# Designing a minibinder for NADH dehydrogenase assembly factor 3

The site on NADH dehydrogenase [ubiquinone] 1 alpha subcomplex assembly factor 3 poses a problem of mixed chemistry. An exposed strand edge offers backbone hydrogen bonds, a hydrophobic patch lies beside it, and charged side chains border both. A binder that covers this surface must make up for the water it displaces.

Target sequence: MFARGPNVGPEVITKFGFVLSNNAKVEEPMILLNGSAFLWRVPQETDVLPMQNWDLDVFKIFEVVTPKPELIMFGTGKHFAPMPAKVRQYFYKLGIQVDVMNTKNAAATYNVLAEEGRRVAAALLPLGRRDQK

Starting binder, 70 residues: MSEEEFEEEIEELLEEAEEEQEKRNGDPDGAVLAVDLEKLLELIEEFGGTSEDLDIFFRLLYEFERRRRQ

The two are predicted to dock like this:
Amino acid sequence: MFARGPNVGPEVITKFGFVLSNNAKVEEPMILLNGSAFLWRVPQETDVLPMQNWDLDVFKIFEVVTPKPELIMFGTGKHFAPMPAKVRQYFYKLGIQVDVMNTKNAAATYNVLAEEGRRVAAALLPLGRRDQK
Amino acid sequence: MSEEEFEEEIEELLEEAEEEQEKRNGDPDGAVLAVDLEKLLELIEEFGGTSEDLDIFFRLLYEFERRRRQ
């Protein structure tokens, strides 16, 4: 059986994104789930805290997936940003634990837990934006 | 939408992801594709919106990645 290597994970945190363990380069927010990486279409507005006024539909994949991750590591970018109560309540109702930290720490923690075989997901913002959009 | 139509839309989504990955990363030989989650969820909602639909997606992704490596 080939090429069922370890789960895809962030190997390098770059100025504008990530290099994954499978050598994919991503310069956008991303979700790591079930060993795969997904482009996460969330706002990346300058000088706006993440999550504060996001549509909860951005988290919809976690409603649909089965089995659900036991824990999601949220990386809020270069600096920690708090998760709003409505988002915490959303995940509480789904039965999913969340940890929120800056992206560097979230990525490191995700890698450790995934290597231990925990059912963990990550939702990571890059440290910054390269392109205007 | 039928299951066959859903699978065709997923294949198209994977081809788009491959094109986007090549533009950003150059030649990412063997890399797993980063799929646009918003587009995937839209397709799932149109088809039925269940976890079984996501299982279909993961199977198609796995087969797509295998073909790319060979």

Binder V35 and L37 hydrogen-bond to the strand edge at target A37 and L39. The binder's second and third helices cover target F38, I61 and V64, while its first helix lies against target A24 and K25.

All structures here, and all verdicts on binding, are computed rather than measured. Each variant is built on the running best, initially the starting binder.

## The strand edge and the helices around it

The first variant combines A to S at position 34, L to V at position 37 and Y to P at position 62. A34 rests on target L39, L37 contacts target F38 and I61, and Y62 grazes target R4. Scored against the running best, its predicted binding is worse. No reliable complex emerges. Proline may disrupt the third helix, but its effect cannot be separated from the others.

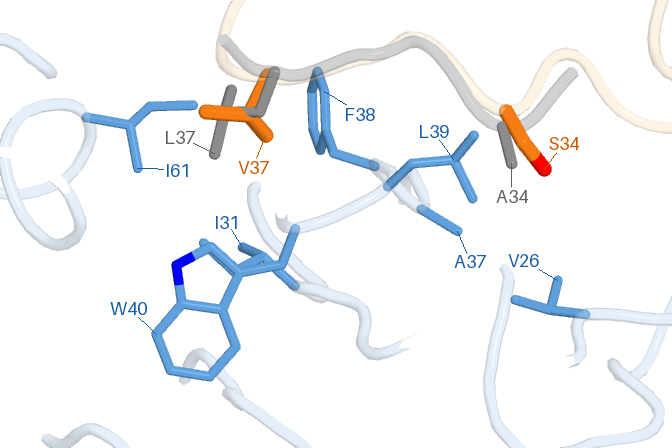
A to S at position 34 and L to V at position 37, with old side chains gray, new ones orange, and target residues including F38, L39 and I61 blue. The close-ups each come from a single predicted structure, whose polar contacts are dashed; only those that persist from model to model count as bonds in the text.

Next, E to D at position 38 shortens a second-helix side chain that lies against target R41. For this binder, the mutation is predicted to be roughly binding-neutral. Aspartate keeps both charge and contact, which may explain the tolerance. The running best retains E38.

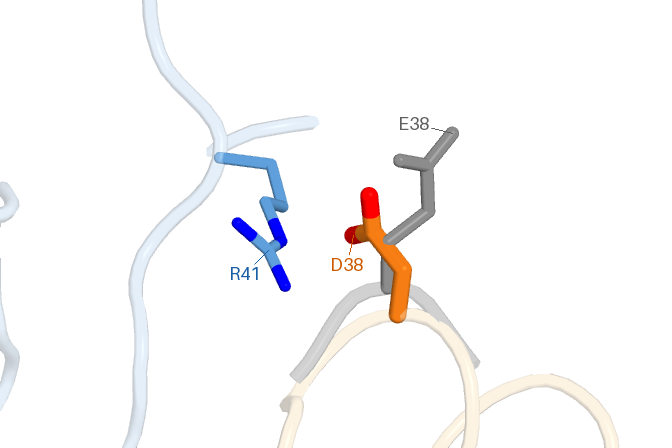
E to D at position 38, beside target R41.

A to S at position 17 alters a first-helix residue with no persistent target contact. Incorporating it is expected to boost affinity, and it is carried forward. Serine makes no lasting contact either, so the interface does not explain the gain.

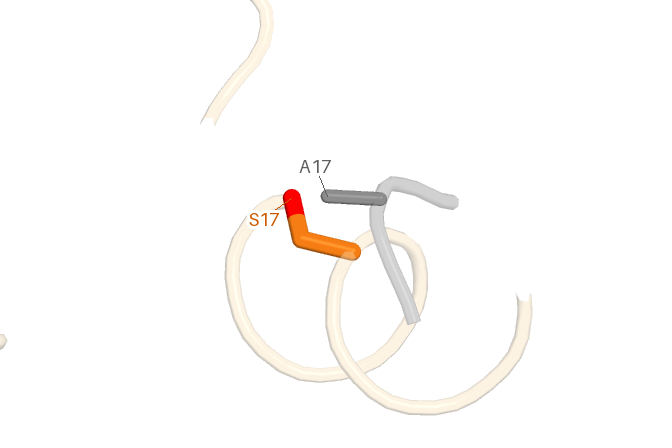
A to S at position 17, with no target residue near enough to draw.

## The hydrophobic patch and its margins

G to S at position 30 and A to S at position 31 come with L to M at position 41. In the loop, G30 has no steady partner and A31 brushes target N22; in the second helix, L41 contacts target I61. Engineered into the running best, these mutations greatly tighten modelled binding, and all three are kept.

S30 now meets target A24, S31 still brushes target N22, and M41 spans target K60, I61 and V64, while binder L54 loses target I61. Flexible methionine may fit the target helix better, though the loop mutations could share the credit.

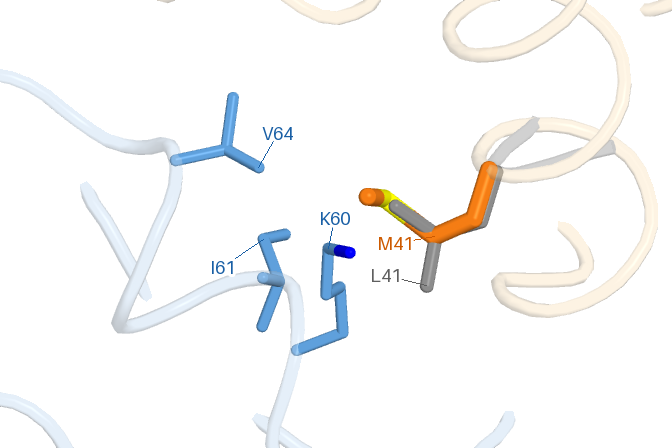
L to M at position 41, against target K60, I61 and V64.

Another variant combines E to G at position 38, L to V at position 54 and E to Q at position 65. E38 contacts target R41; in the third helix, L54 covers target V64 and V65, and E65 has no steady partner. Its computed binding is judged far worse.

G38 gives up target R41 and only skims target L39. V54 keeps its partners and adds target I61, Q65 stays free, and binder V32 gains a backbone hydrogen bond to target N22. The lost arginine contact or glycine's poor helix propensity may outweigh these additions, but neither is isolated.

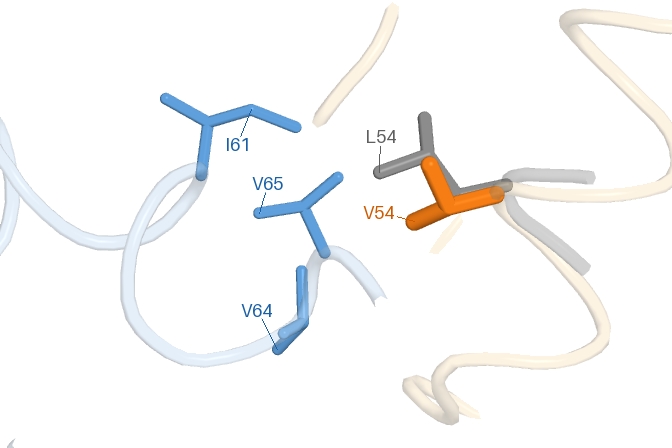
L to V at position 54, with target I61, V64 and V65.

E to K at position 65 reverses the charge of that unpartnered glutamate. For this binder, the mutation hinders predicted binding. K65 lies near target R4, so repulsion between positive charges is a likely cause.

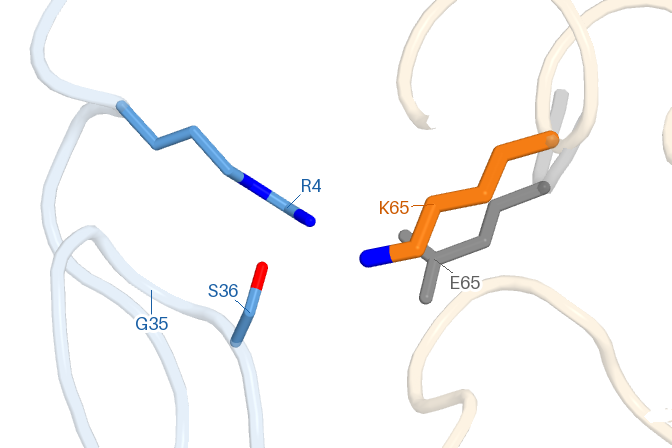
E to K at position 65, near target R4, G35 and S36.

M to F at position 41 replaces the side chain spanning target K60, I61 and V64. Incorporating it is expected to reduce affinity. Phenylalanine reaches the same residues, suggesting that a rigid ring fits them less comfortably than a flexible chain.

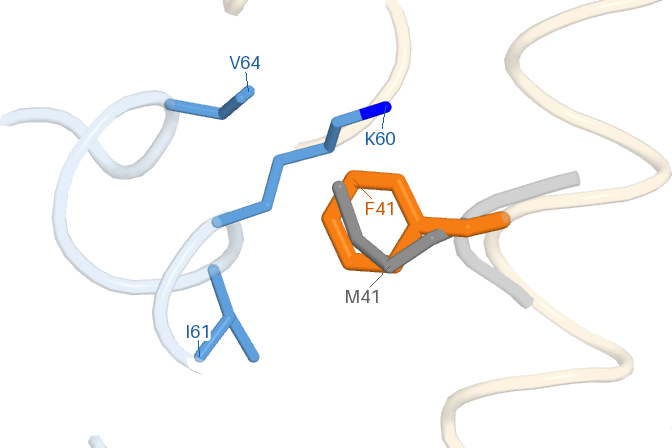
M to F at position 41, against target K60, I61 and V64.

G to F at position 49 changes a loop residue that grazes target V64. Engineered into the running best, it loosens modelled binding. F49 rests on target V64 and binder Y62 gains target F2, but binder R69 approaches the like-charged target R4. That repulsion, or the loss of glycine's backbone freedom, may cost more than the packing returns.

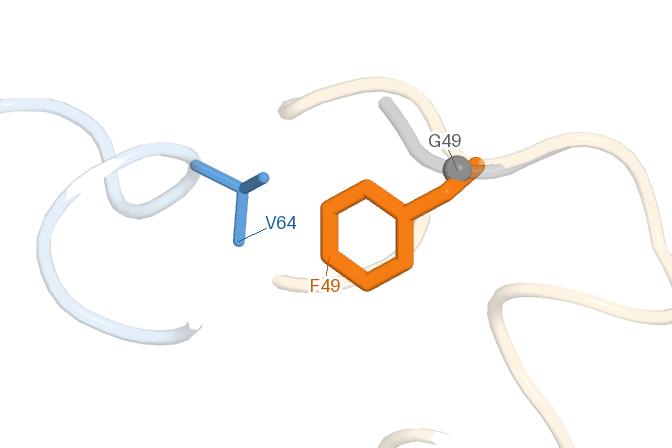
G to F at position 49, beside target V64.

F to I at position 58 removes a third-helix ring that sits against target N34 and F38. Against the running best, this variant's predicted binding is far worse. I58 only brushes target N34 and loses target F38, although binder L54 regains target I61. Hydrophobicity alone seems insufficient here: the ring's reach and shape probably matter.

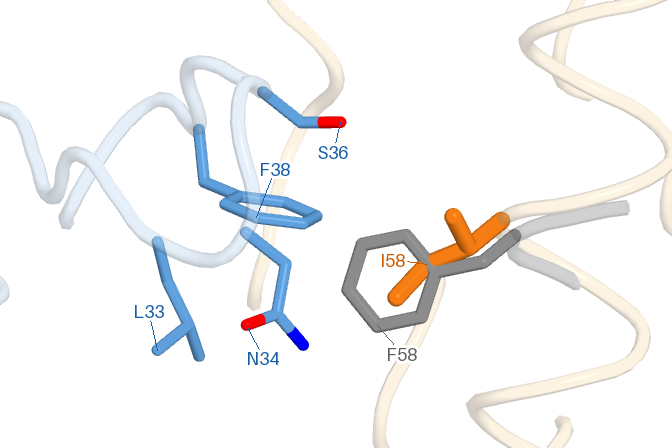
F to I at position 58, with target L33, N34, S36 and F38.

M to Q at position 41 is joined by G to I at position 49 and S to N at position 51. M41 covers target K60, I61 and V64; G49 and S51 lightly touch target V64, and S51 also skims target T66. For this binder, the combination is predicted to hinder binding severely. No dependable pose is found. A polar amide on the hydrophobic patch and a stiffened loop are both plausible causes.

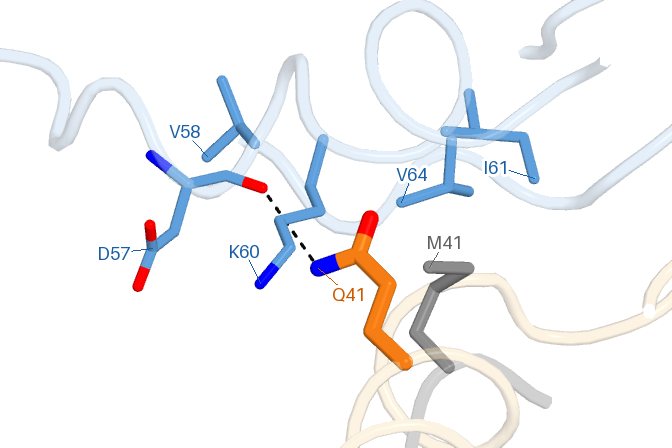
M to Q at position 41, with target residues including K60, I61 and V64.

Along the third helix come L to K at position 54, F to K at position 58 and L to S at position 61. L54 contacts target V64 and V65, F58 contacts target N34 and F38, and L61 grazes target S36. Incorporating the set is expected to reduce affinity sharply. The binder cannot be placed with confidence, perhaps because its formerly nonpolar face would now have to bury charges.

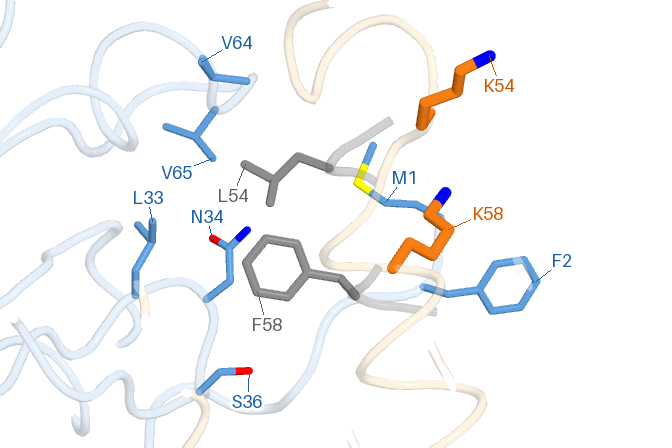
L to K at position 54 and F to K at position 58, laid onto the earlier pose near target residues including N34, V64 and V65.

## The polar rim and the central loop

P to E at position 28 changes a binder loop residue with no steady target contact. Engineered into the running best, it tightens predicted binding and is carried forward.

Binder E28 hydrogen-bonds to target N23 and forms a salt bridge with target K25. Binder Q21 and R24 also gain hydrogen bonds to that lysine's backbone, and R24 settles against target L39. The carboxylate suits this polar edge, and removing proline may let neighbouring residues adjust.

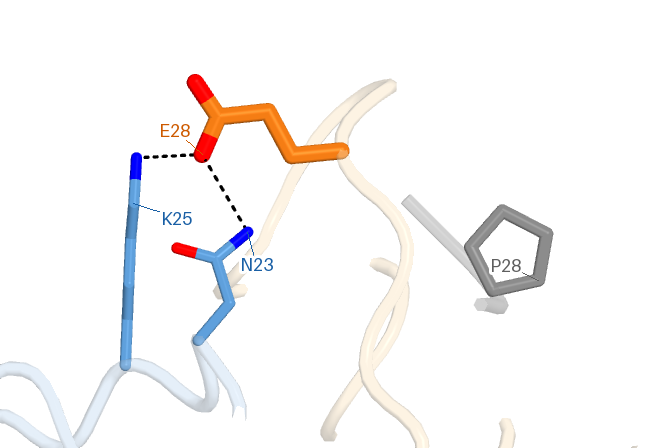
P to E at position 28, with the old binder laid onto the new pose beside target N23 and K25.

The next variant carries Q to F at position 21, S to V at position 31 and E to W at position 45. Q21 bonds to the backbone of target K25, S31 brushes target N22, and second-helix E45 forms a salt bridge with target K60. Its computed binding is judged far worse.

F21 rests on target A24, while V31 and W45 only graze target N22 and K60, respectively. The salt bridges from binder positions 28 and 45 disappear, as do hydrogen bonds from positions 21, 24 and 25. Nonpolar bulk appears a poor substitute for this network, though no single mutation can be blamed.

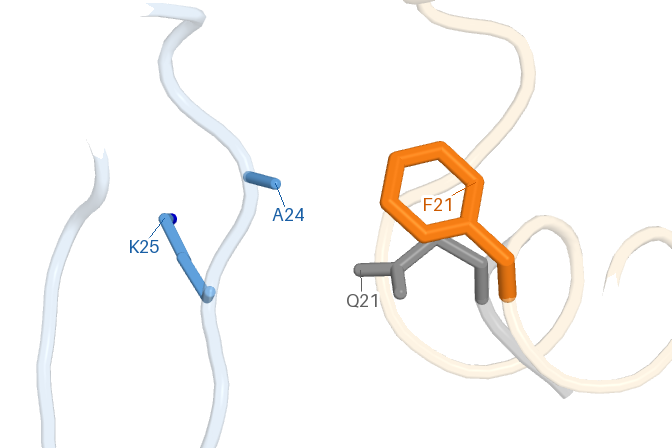
Q to F at position 21, beside target A24 and K25.

A to V at position 34 accompanies F to L at position 58 and L to K at position 61. A34 contacts target A37 and L39, F58 contacts target N34 and F38, and L61 skims target S36. For this binder, the trio hinders modelled binding.

V34 adds target V26 and F38, K61 hydrogen-bonds to target S36, and the third helix gains packing elsewhere. However, L58 misses target F38, and binder Q21 and R24 lose their bonds to target K25. These losses may outweigh the new contacts.

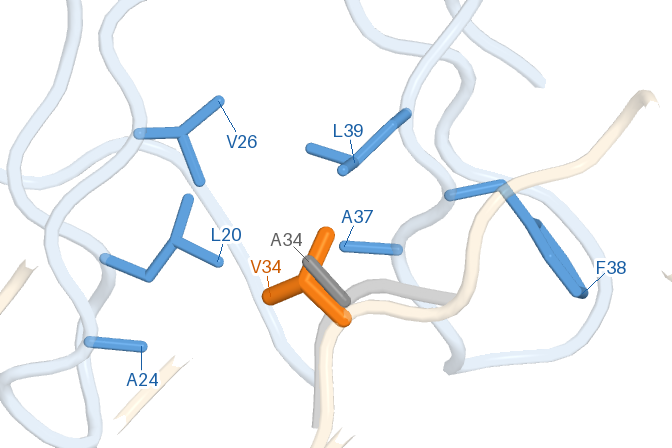
A to V at position 34, among target residues including V26, A37, F38 and L39.

E to D at position 45 shortens the acid paired with target K60. Incorporating it is expected to reduce affinity. The salt bridge survives, but binder Q21 and N25 lose hydrogen bonds to the target backbone, and binder R24 leaves target L39. Holding the bridge with a shorter side chain may shift the whole binder.

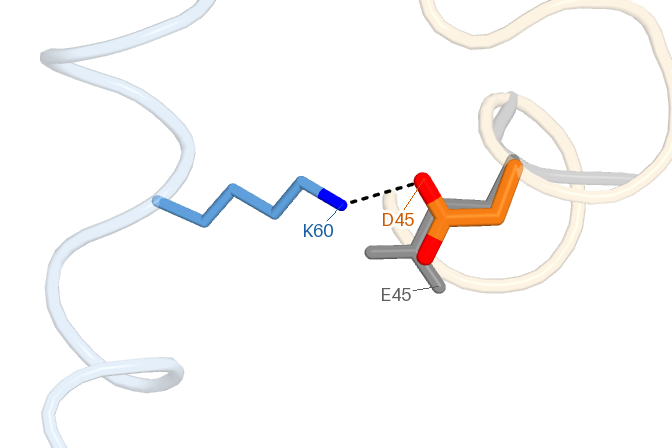
E to D at position 45, beside target K60.

S to N at position 30 comes with L to R at position 37 and T to V at position 50. S30 contacts target A24, L37 sits on target F38 and I61 while pairing with the strand edge, and loop residue T50 grazes target V64. Engineered into the running best, these mutations greatly loosen predicted binding. No trustworthy pose remains; placing arginine's charge at the hydrophobic centre is a likely, but unisolated, cause.

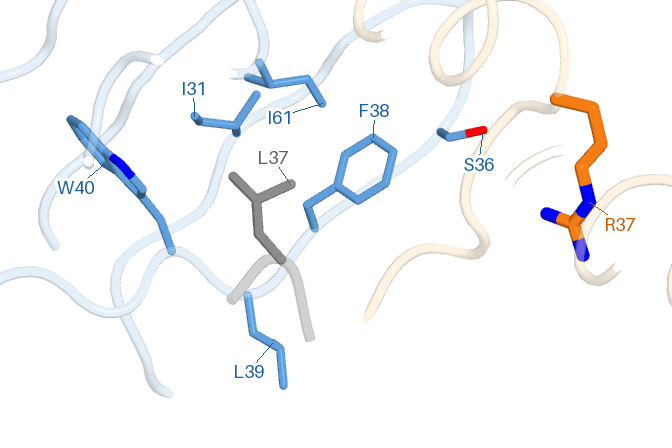
L to R at position 37, laid onto the earlier pose near target residues including F38, L39 and I61.

## The whole interface

The best design overall carries A to S at positions 17 and 31, P to E at position 28, G to S at position 30 and L to M at position 41. Its predicted binding is far better than the starting binder's, and its interface is modelled with confidence.

Final sequence: MSEEEFEEEIEELLEESEEEQEKRNGDEDSSVLAVDLEKLMELIEEFGGTSEDLDIFFRLLYEFERRRRQ

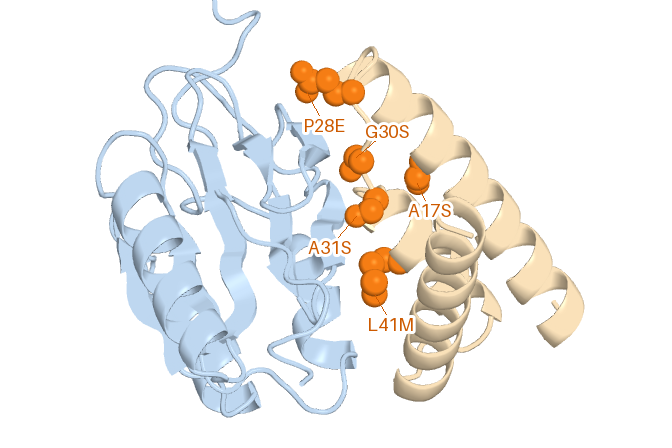
The final complex, with the target pale blue, the binder pale orange and side chains that differ from the start as orange spheres.

The predictions favor a binder that pairs its backbone with the strand edge through V35 and L37, and surrounds target F38 with nonpolar L37, L40, F57 and F58. At position 58 they prefer the aromatic ring to a smaller aliphatic group. Against the target helix they favor flexible, nonpolar methionine at position 41, alongside L54.

At the rim, they favor glutamates at binder positions 28 and 45, facing target K25 and K60, with the hydrogen bonds of binder Q21, R24 and N25 intact. Near target R41, binder D36 supplies a salt bridge, and either acid serves at position 38.

They disfavor lysine at position 65 and phenylalanine at positions 41 and 49. On the weaker evidence of combined mutations, they also disfavor charges on the hydrophobic face, bulky nonpolar groups at the polar rim, and proline or glycine within the helices.